Target, an SCP2 domain-containing protein from Betaproteobacteria: MRTDESTWRQVLAAMPAGDVEVSEALAVAFVGSDDFKAKSGSAWLWWPGGPGRPARRCDWNGFFPADWGMLMVMSEAALETVCAEGDSCMAGLVRRGKIMPFLLQQRDALEAAGILDFIEALELATPKH

Starting minibinder: SEEKRQKIMFAIIEIYLKYFFDPENDDEDEDRIFLVSIYFEGAGVNFYYEPSNYDEEAIKELEKEIKEKIKEILNQ

Here is the predicted structure of the unmutated complex.
């Protein structure tokens, strides 16, 4: 993905998330579809339950770390739209299949990490398990 | 093994992307609700997704493809 960290942090700071800071912070990871296919590139990580809701870019090598709670695979076009229009367009992009969400942990872990509020902000049903 | 778990997770996500990811979709009337959960429990992998208005036959094909890929990886 070709955006800078400050732009992505600004977008994510506007997203609704749980207001509980937790010790078991899990990341929401954003990976571009080309990088996903290549198993190489950037992963943009956001910890909605962490202190200060940190966000940063990491090099990605195709491995799924144990502290990833949710994966968002997105096209470059979807990234450009989010950067231009802000967080409000993200639910629509998910609905149209331009961003695909994957939950990588069970409900209790996602809830404890503040990720269920993000799922609700995307207008998705929360997981039962 | 952790290597096989990683391969299985990647394969499941890749197959779901093949069936549902639509990076060029500009149809605002299409409802493609896709929330996929993938987690491991003991020696098994659990995956499911929130159903929406989709073709039941396409879902059967997707599930068959996933199960076949998992068997292939486990036999490596």
């Amino acid at each position: 993905m070709r955006t800078d960290e400050s732009t992505w942090r600004q977008v994510l700071a506007a997203m609704p998330a749980g207001d509980v800071e937790v010790s078991e912070a899990l990341a929401v990871a954003f990976v571009g579809s080309d990088d996903f296919k290549a198993k190489s590139g950037s992963a943009w990580l956001w910890w909605p339950g962490g202190p200060g809701r940190p966000a940063r870019r990491c090099d990605w090598n195709g491995f799924f770390p144990a502290d990833w709670g949710m994966l968002m695979v997105m096209s470059e076009a979807a990234l450009e739209t989010v950067c231009a229009e802000g967080d409000s367009c993200m639910a629509g992009l998910v609905r149209r299949g331009k961003i695909m969400p994957f939950l990588l942990q069970q409900r209790d872990a996602l809830e404890a990490a503040g990720i269920l509020d993000f799922i609700e902000a995307l207008e998705l049903a929360t997981p039962k398990h | 093994s952790e290597e096989k778990r990683q391969k299985i997770m990647f394969a499941i996500i890749e197959i779901y992307l093949k069936y549902f990811f639509d990076p060029e979709n500009d149809d605002e009337d299409e409802d493609r609700i896709f929330l996929v959960s993938i987690y491991f429990e003991g020696a098994g992998v659990n995956f499911y997704y929130e159903p929406s208005n989709y073709d039941e036959e396409a879902i059967k094909e997707l599930e068959k493809e996933i199960k076949e890929k998992i068997k292939e990886i486990l036999n490596q």

The site combines a hydrophobic face, including target F36, F64, M100 and F102, with a basic stretch at target R95, R96 and K98. The binder lays its first helix on that face, runs a loop past the basic stretch, and pairs its first strand with the target's backbone at L103.

No experiment supports these structures or outcomes; all are computed. Each mutant is built on, and compared with, the best design so far, called the reference. Residues belong to the binder unless marked as the target's.

Is the F21L mutant predicted to bind more strongly?

Prediction: No, it appears comparable. In the loop, F21 touches target S33, M74, S75, K98 and M100. Leucine keeps only K98 and M100, suggesting that the ring's extra reach matters little. The edit is not kept.

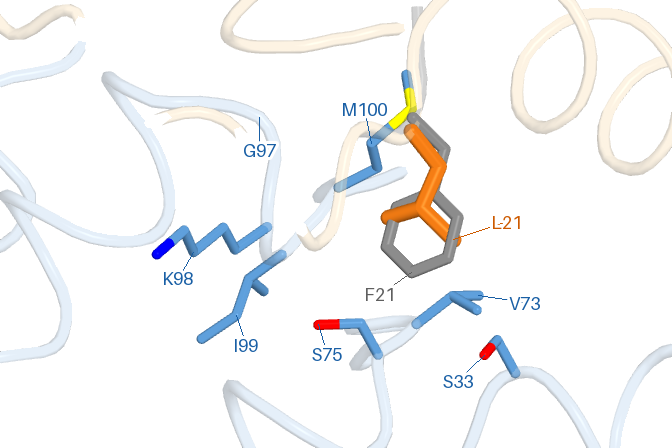
F21L, with the old side chain gray, the new one orange, and target residues including K98 and M100 blue. Each close-up shows one of several predicted models, with close polar atoms joined by dashes; the text goes by what most predictions agree on, which may be fewer bonds.

Does predicted binding rise after E24L?

Prediction: Yes, it rises, and this mutant becomes the reference. Either side chain at this loop position only grazes target K98, and R32 loses its backbone hydrogen bond to target R95. The contacts do not explain the gain.

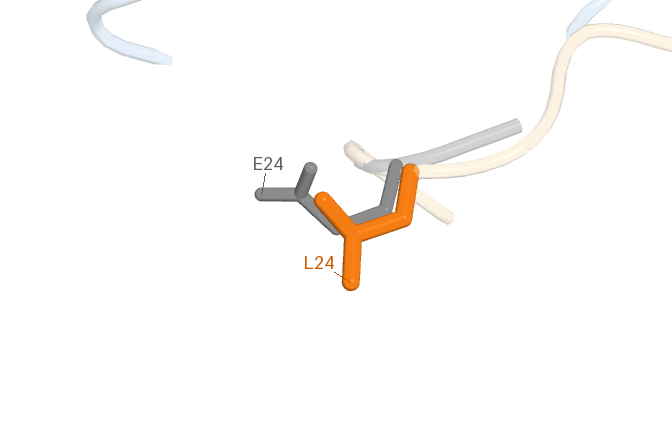
E24L, with no target residue near enough to be drawn.

Do F10Y, F21L and Y48E together help or harm predicted binding?

Prediction: They help, and all join E24L in the reference. On the first helix, Y10 preserves the packing against target F36, K39 and F64, while its hydroxyl allows a hydrogen bond to target F36's backbone. L21 rests on target K98 and I99. On the second strand, E48 replaces packing against target H129 with a hydrogen bond, and Y39 now touches that histidine too. F21L was neutral earlier, so the new polar contacts are plausible contributors, but neither is isolated.

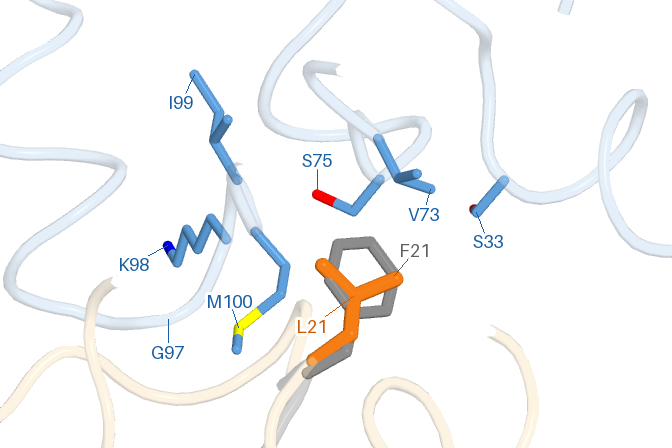
F21L beside target S33, S75, K98, I99 and M100.

Is the mutant with Q6L, M9W and Y16D expected to bind more strongly?

Prediction: No, it appears to bind far more weakly. In the reference helix, Q6 contacts target F63 and F64, M9 target F64 and L104, and Y16 target F102. The mutant cannot be placed reliably, so its contacts are unknown. Losing a polar amide, adding bulk or putting charge beside an aromatic ring could each contribute.

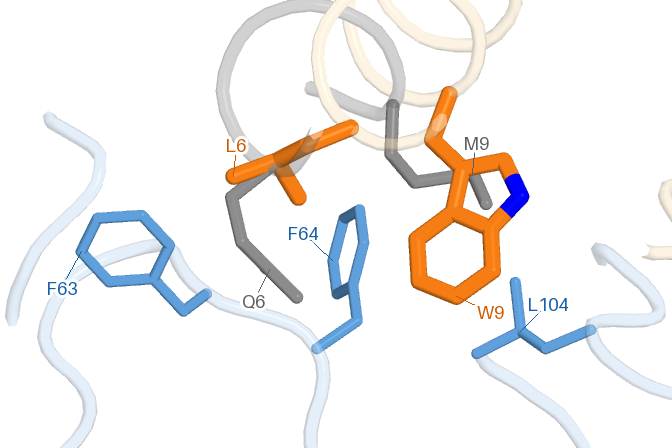
Q6L and M9W near target F63, F64 and L104.

Does computed binding rise after F20I?

Prediction: No, it falls sharply. Both side chains at this helix position touch target M100, but N25 loses its hydrogen bond to target R96's backbone. A flat ring may suit the methionine, and support the following loop, better than branched isoleucine.

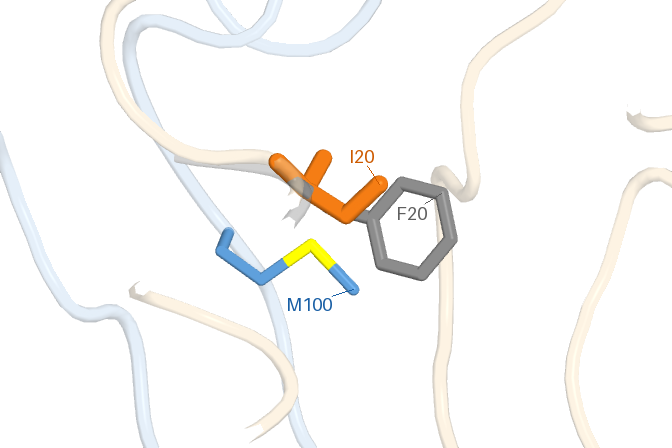
F20I against target M100.

Does Q6Y help or harm modelled binding?

Prediction: It harms it greatly. Tyrosine still lies against target F63 and F64 but lacks glutamine's hydrogen bond to the F64 backbone. Farther away, F34 loses target V94 and L124. Aromatic packing seems a poor substitute for the amide here.

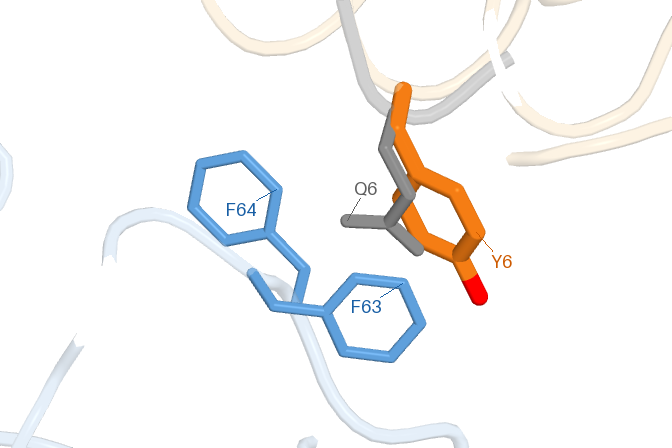
Q6Y beside target F63 and F64.

Is the F34T mutant predicted to bind more strongly?

Prediction: No, it appears comparable, and F34 stays. On the first strand, phenylalanine reaches target V94, R95 and L124, while threonine reaches only V94. E28 and E50 also lose some packing. A large ring appears dispensable here.

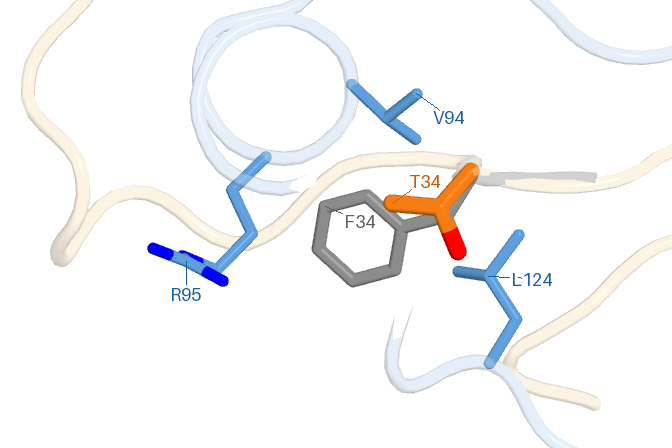
F34T near target V94, R95 and L124.

Does predicted binding rise after E14K, P23V and E28D?

Prediction: No, it falls. Helix position 14 only brushes target F36 with either charge. In the loop, V23 loses proline's faint contacts, and D28 gives up E28's packing on target R95 and R96 and its salt bridge to R96. The N25 hydrogen bond also goes, despite new contacts elsewhere. Aspartate may be too short, though the edits cannot be separated.

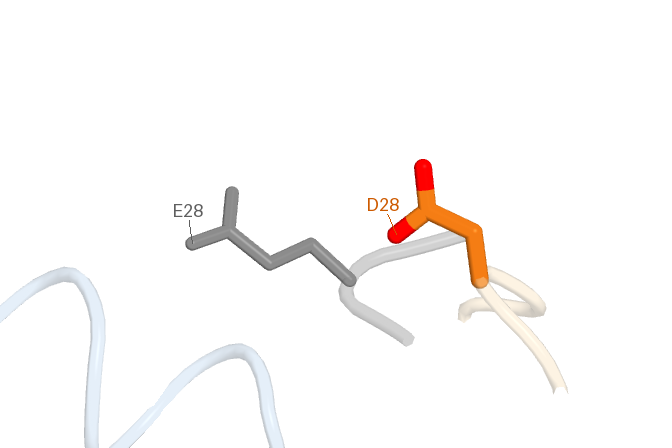
E28D, with the old binder overlaid on the new pose and no target residue close enough to show.

Does E50V help or harm computed binding?

Prediction: Neither, really, so E50 remains. Both residues sit against target A125 from the second strand, which suggests that this contact needs no charge.

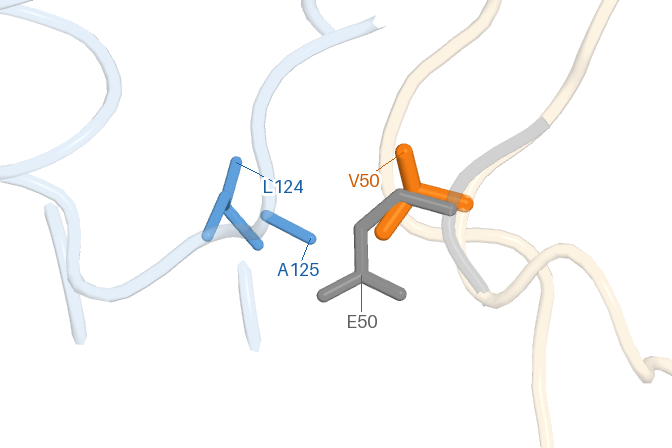
E50V beside target L124 and A125.

Is the mutant with L17M, D26M and I33L expected to bind more strongly?

Prediction: No, it appears much weaker. Helix residue L17 nestles among target F36, V73, M100 and F102; methionine trades M100 and F102 for target S33 and K37. In the loop, M26 cannot form aspartate's salt bridge to target K98, although D22 picks one up, and L33 loses a marginal contact. Poorer hydrophobic fit is one possible cause.

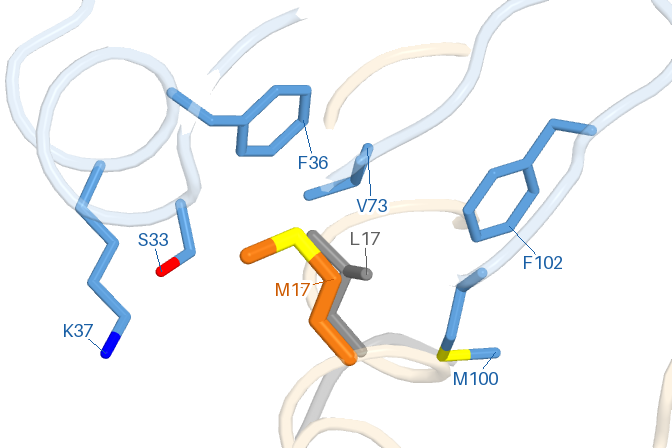
L17M among target S33, F36, K37, V73, M100 and F102.

Does modelled binding rise after V36E?

Prediction: No, it drops steeply. V36 pairs its backbone with target P101 and L103 and rests its side chain on target F102. Glutamate loses all of this and merely grazes target A125. A charge is probably costly to bury here, disrupting the strand pairing.

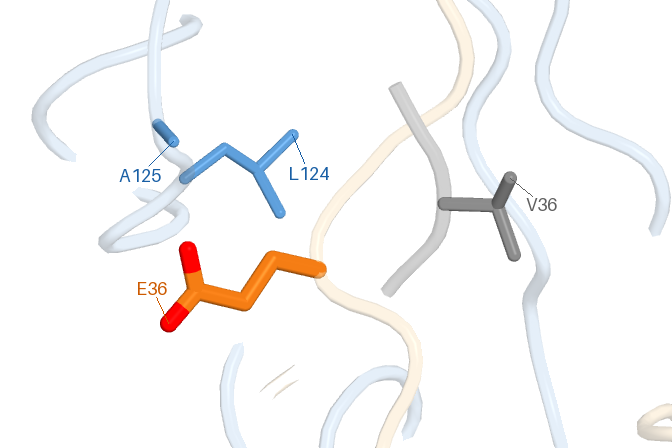
V36E near target L124 and A125, with the old binder overlaid on the new pose.

Does P23K help or harm predicted binding?

Prediction: It does substantial harm. Proline only skims target S75, A77 and K98, and lysine makes no lasting contact. Yet the N25 hydrogen bond, the D26 salt bridge and E28's packing on target R95 disappear, while D22 pairs with target K98. Proline's rigidity may hold the loop in shape, which would also fit the earlier mutant containing P23V.

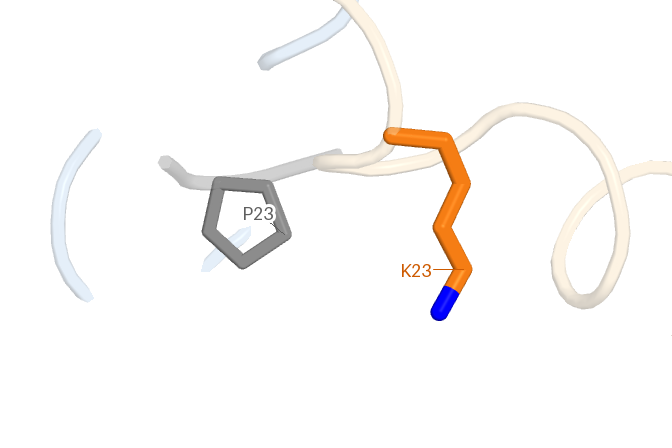
P23K, with the old binder overlaid on the new pose and no target residue within drawing range.

Is the mutant with D26N, I33V and E48K predicted to bind more strongly?

Prediction: No, it appears far weaker. N26 reduces the salt bridge with target K98 to a hydrogen bond, and K48 loses the hydrogen bond to target H129. V33 gains packing on target R95 and L124, while E28, F34 and E50 lose some. Removing acids near basic target residues may hurt, but no edit is tested alone.

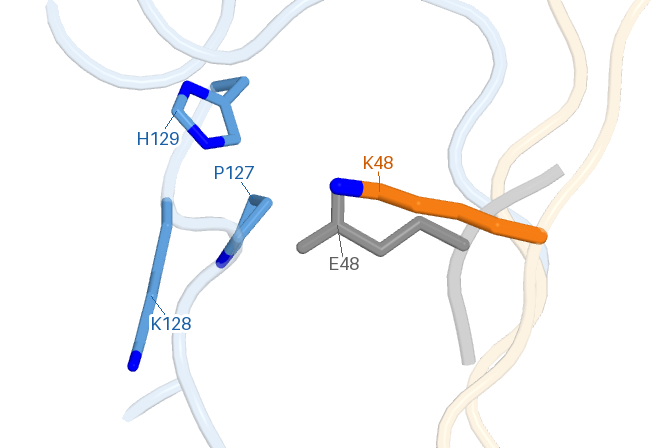
E48K near target P127, K128 and H129.

Does computed binding rise after I13A?

Prediction: No, it falls. From the first helix, I13 fills the space among target F36, F64, L71 and F102. Alanine reaches only F36 and F102, probably leaving a cavity, and F20 loses touch with target M100.

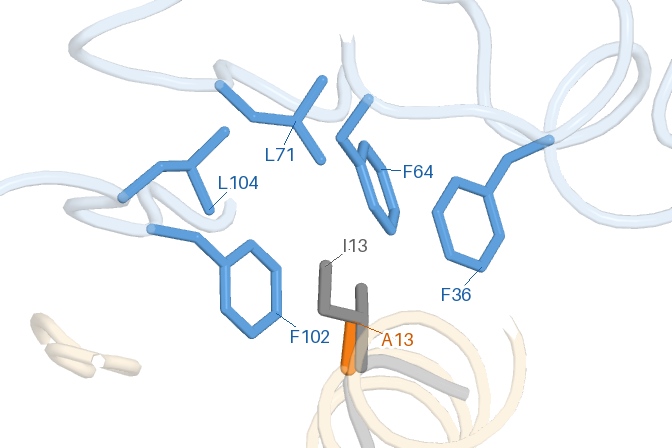
I13A among target F36, F64, L71, F102 and L104.

Do F20W, D22H and L35M together help or harm modelled binding?

Prediction: They harm it severely. W20 keeps target M100 and adds target G97, while M35 on the first strand adds target I119 to its packing. However, H22 loses the backbone hydrogen bond to target G97, L21 loses its packing, and the N25 hydrogen bond breaks. The disturbed loop may outweigh the added contacts.

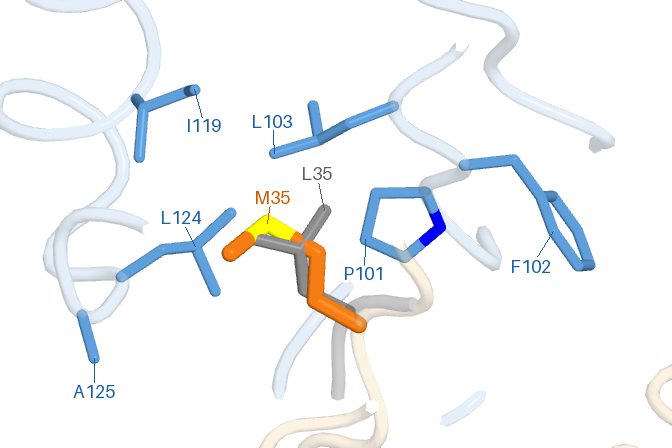
L35M beside target P101, L103, I119 and L124.

Is the mutant with L17P, R32G and E48I expected to bind more strongly?

Prediction: No, it appears much weaker, and the binder shifts position. P17 loses leucine's hydrophobic contacts, G32 loses arginine's packing on target R96 and G97, and I48 swaps the hydrogen bond to target H129 for packing on target A125 and P127. Y10 also leaves target F36. Proline may distort the helix, though its share of the loss is unknown.

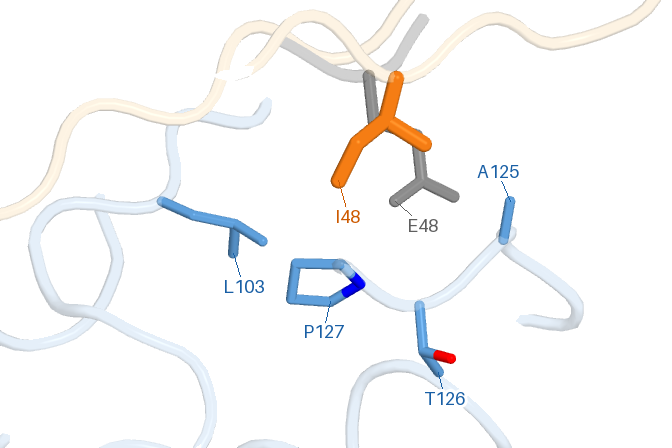
E48I near target A125 and P127, with the old binder overlaid on the new pose.

The best design carries F10Y, F21L, E24L and Y48E. It is predicted to bind far better than the start, with a confidently modelled interface.

Final sequence: SEEKRQKIMYAIIEIYLKYFLDPLNDDEDEDRIFLVSIYFEGAGVNFEYEPSNYDEEAIKELEKEIKEKIKEILNQ

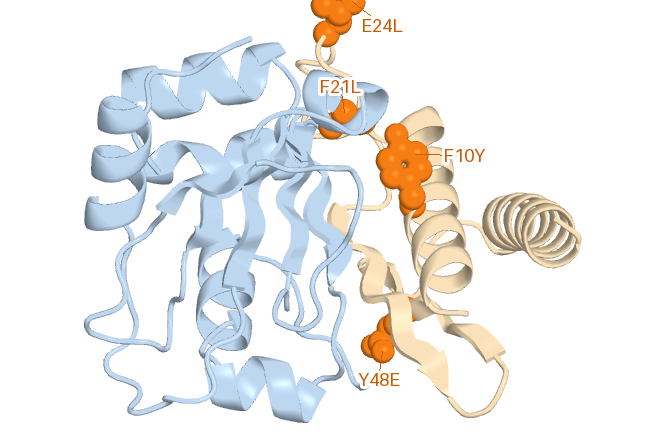
The final complex, with the target pale blue, the binder pale orange and the changed side chains as orange spheres.

For this target, the predictions favor a helix with well-fitted hydrophobic side chains: I13 and L17 against target F36 and F102, and F20 on target M100. Q6 and Y10 add hydrogen bonds to the target's backbone. The first strand favors a small hydrophobic residue at 36, with its backbone paired to target P101 and L103.

In the loop, they favor P23, L24 for unexplained reasons, and an arrangement that lets D22 and N25 bond to the target's backbone. Acids at 26, 28 and 48 suit target K98, R96 and H129, although that evidence comes from combined edits. Positions 21, 34 and 50 tolerate the substitutions tried. The predictions argue against burying charge at 36, shrinking 13, replacing Q6 with tyrosine or F20 with isoleucine, and disturbing the loop, even where it hardly touches the target.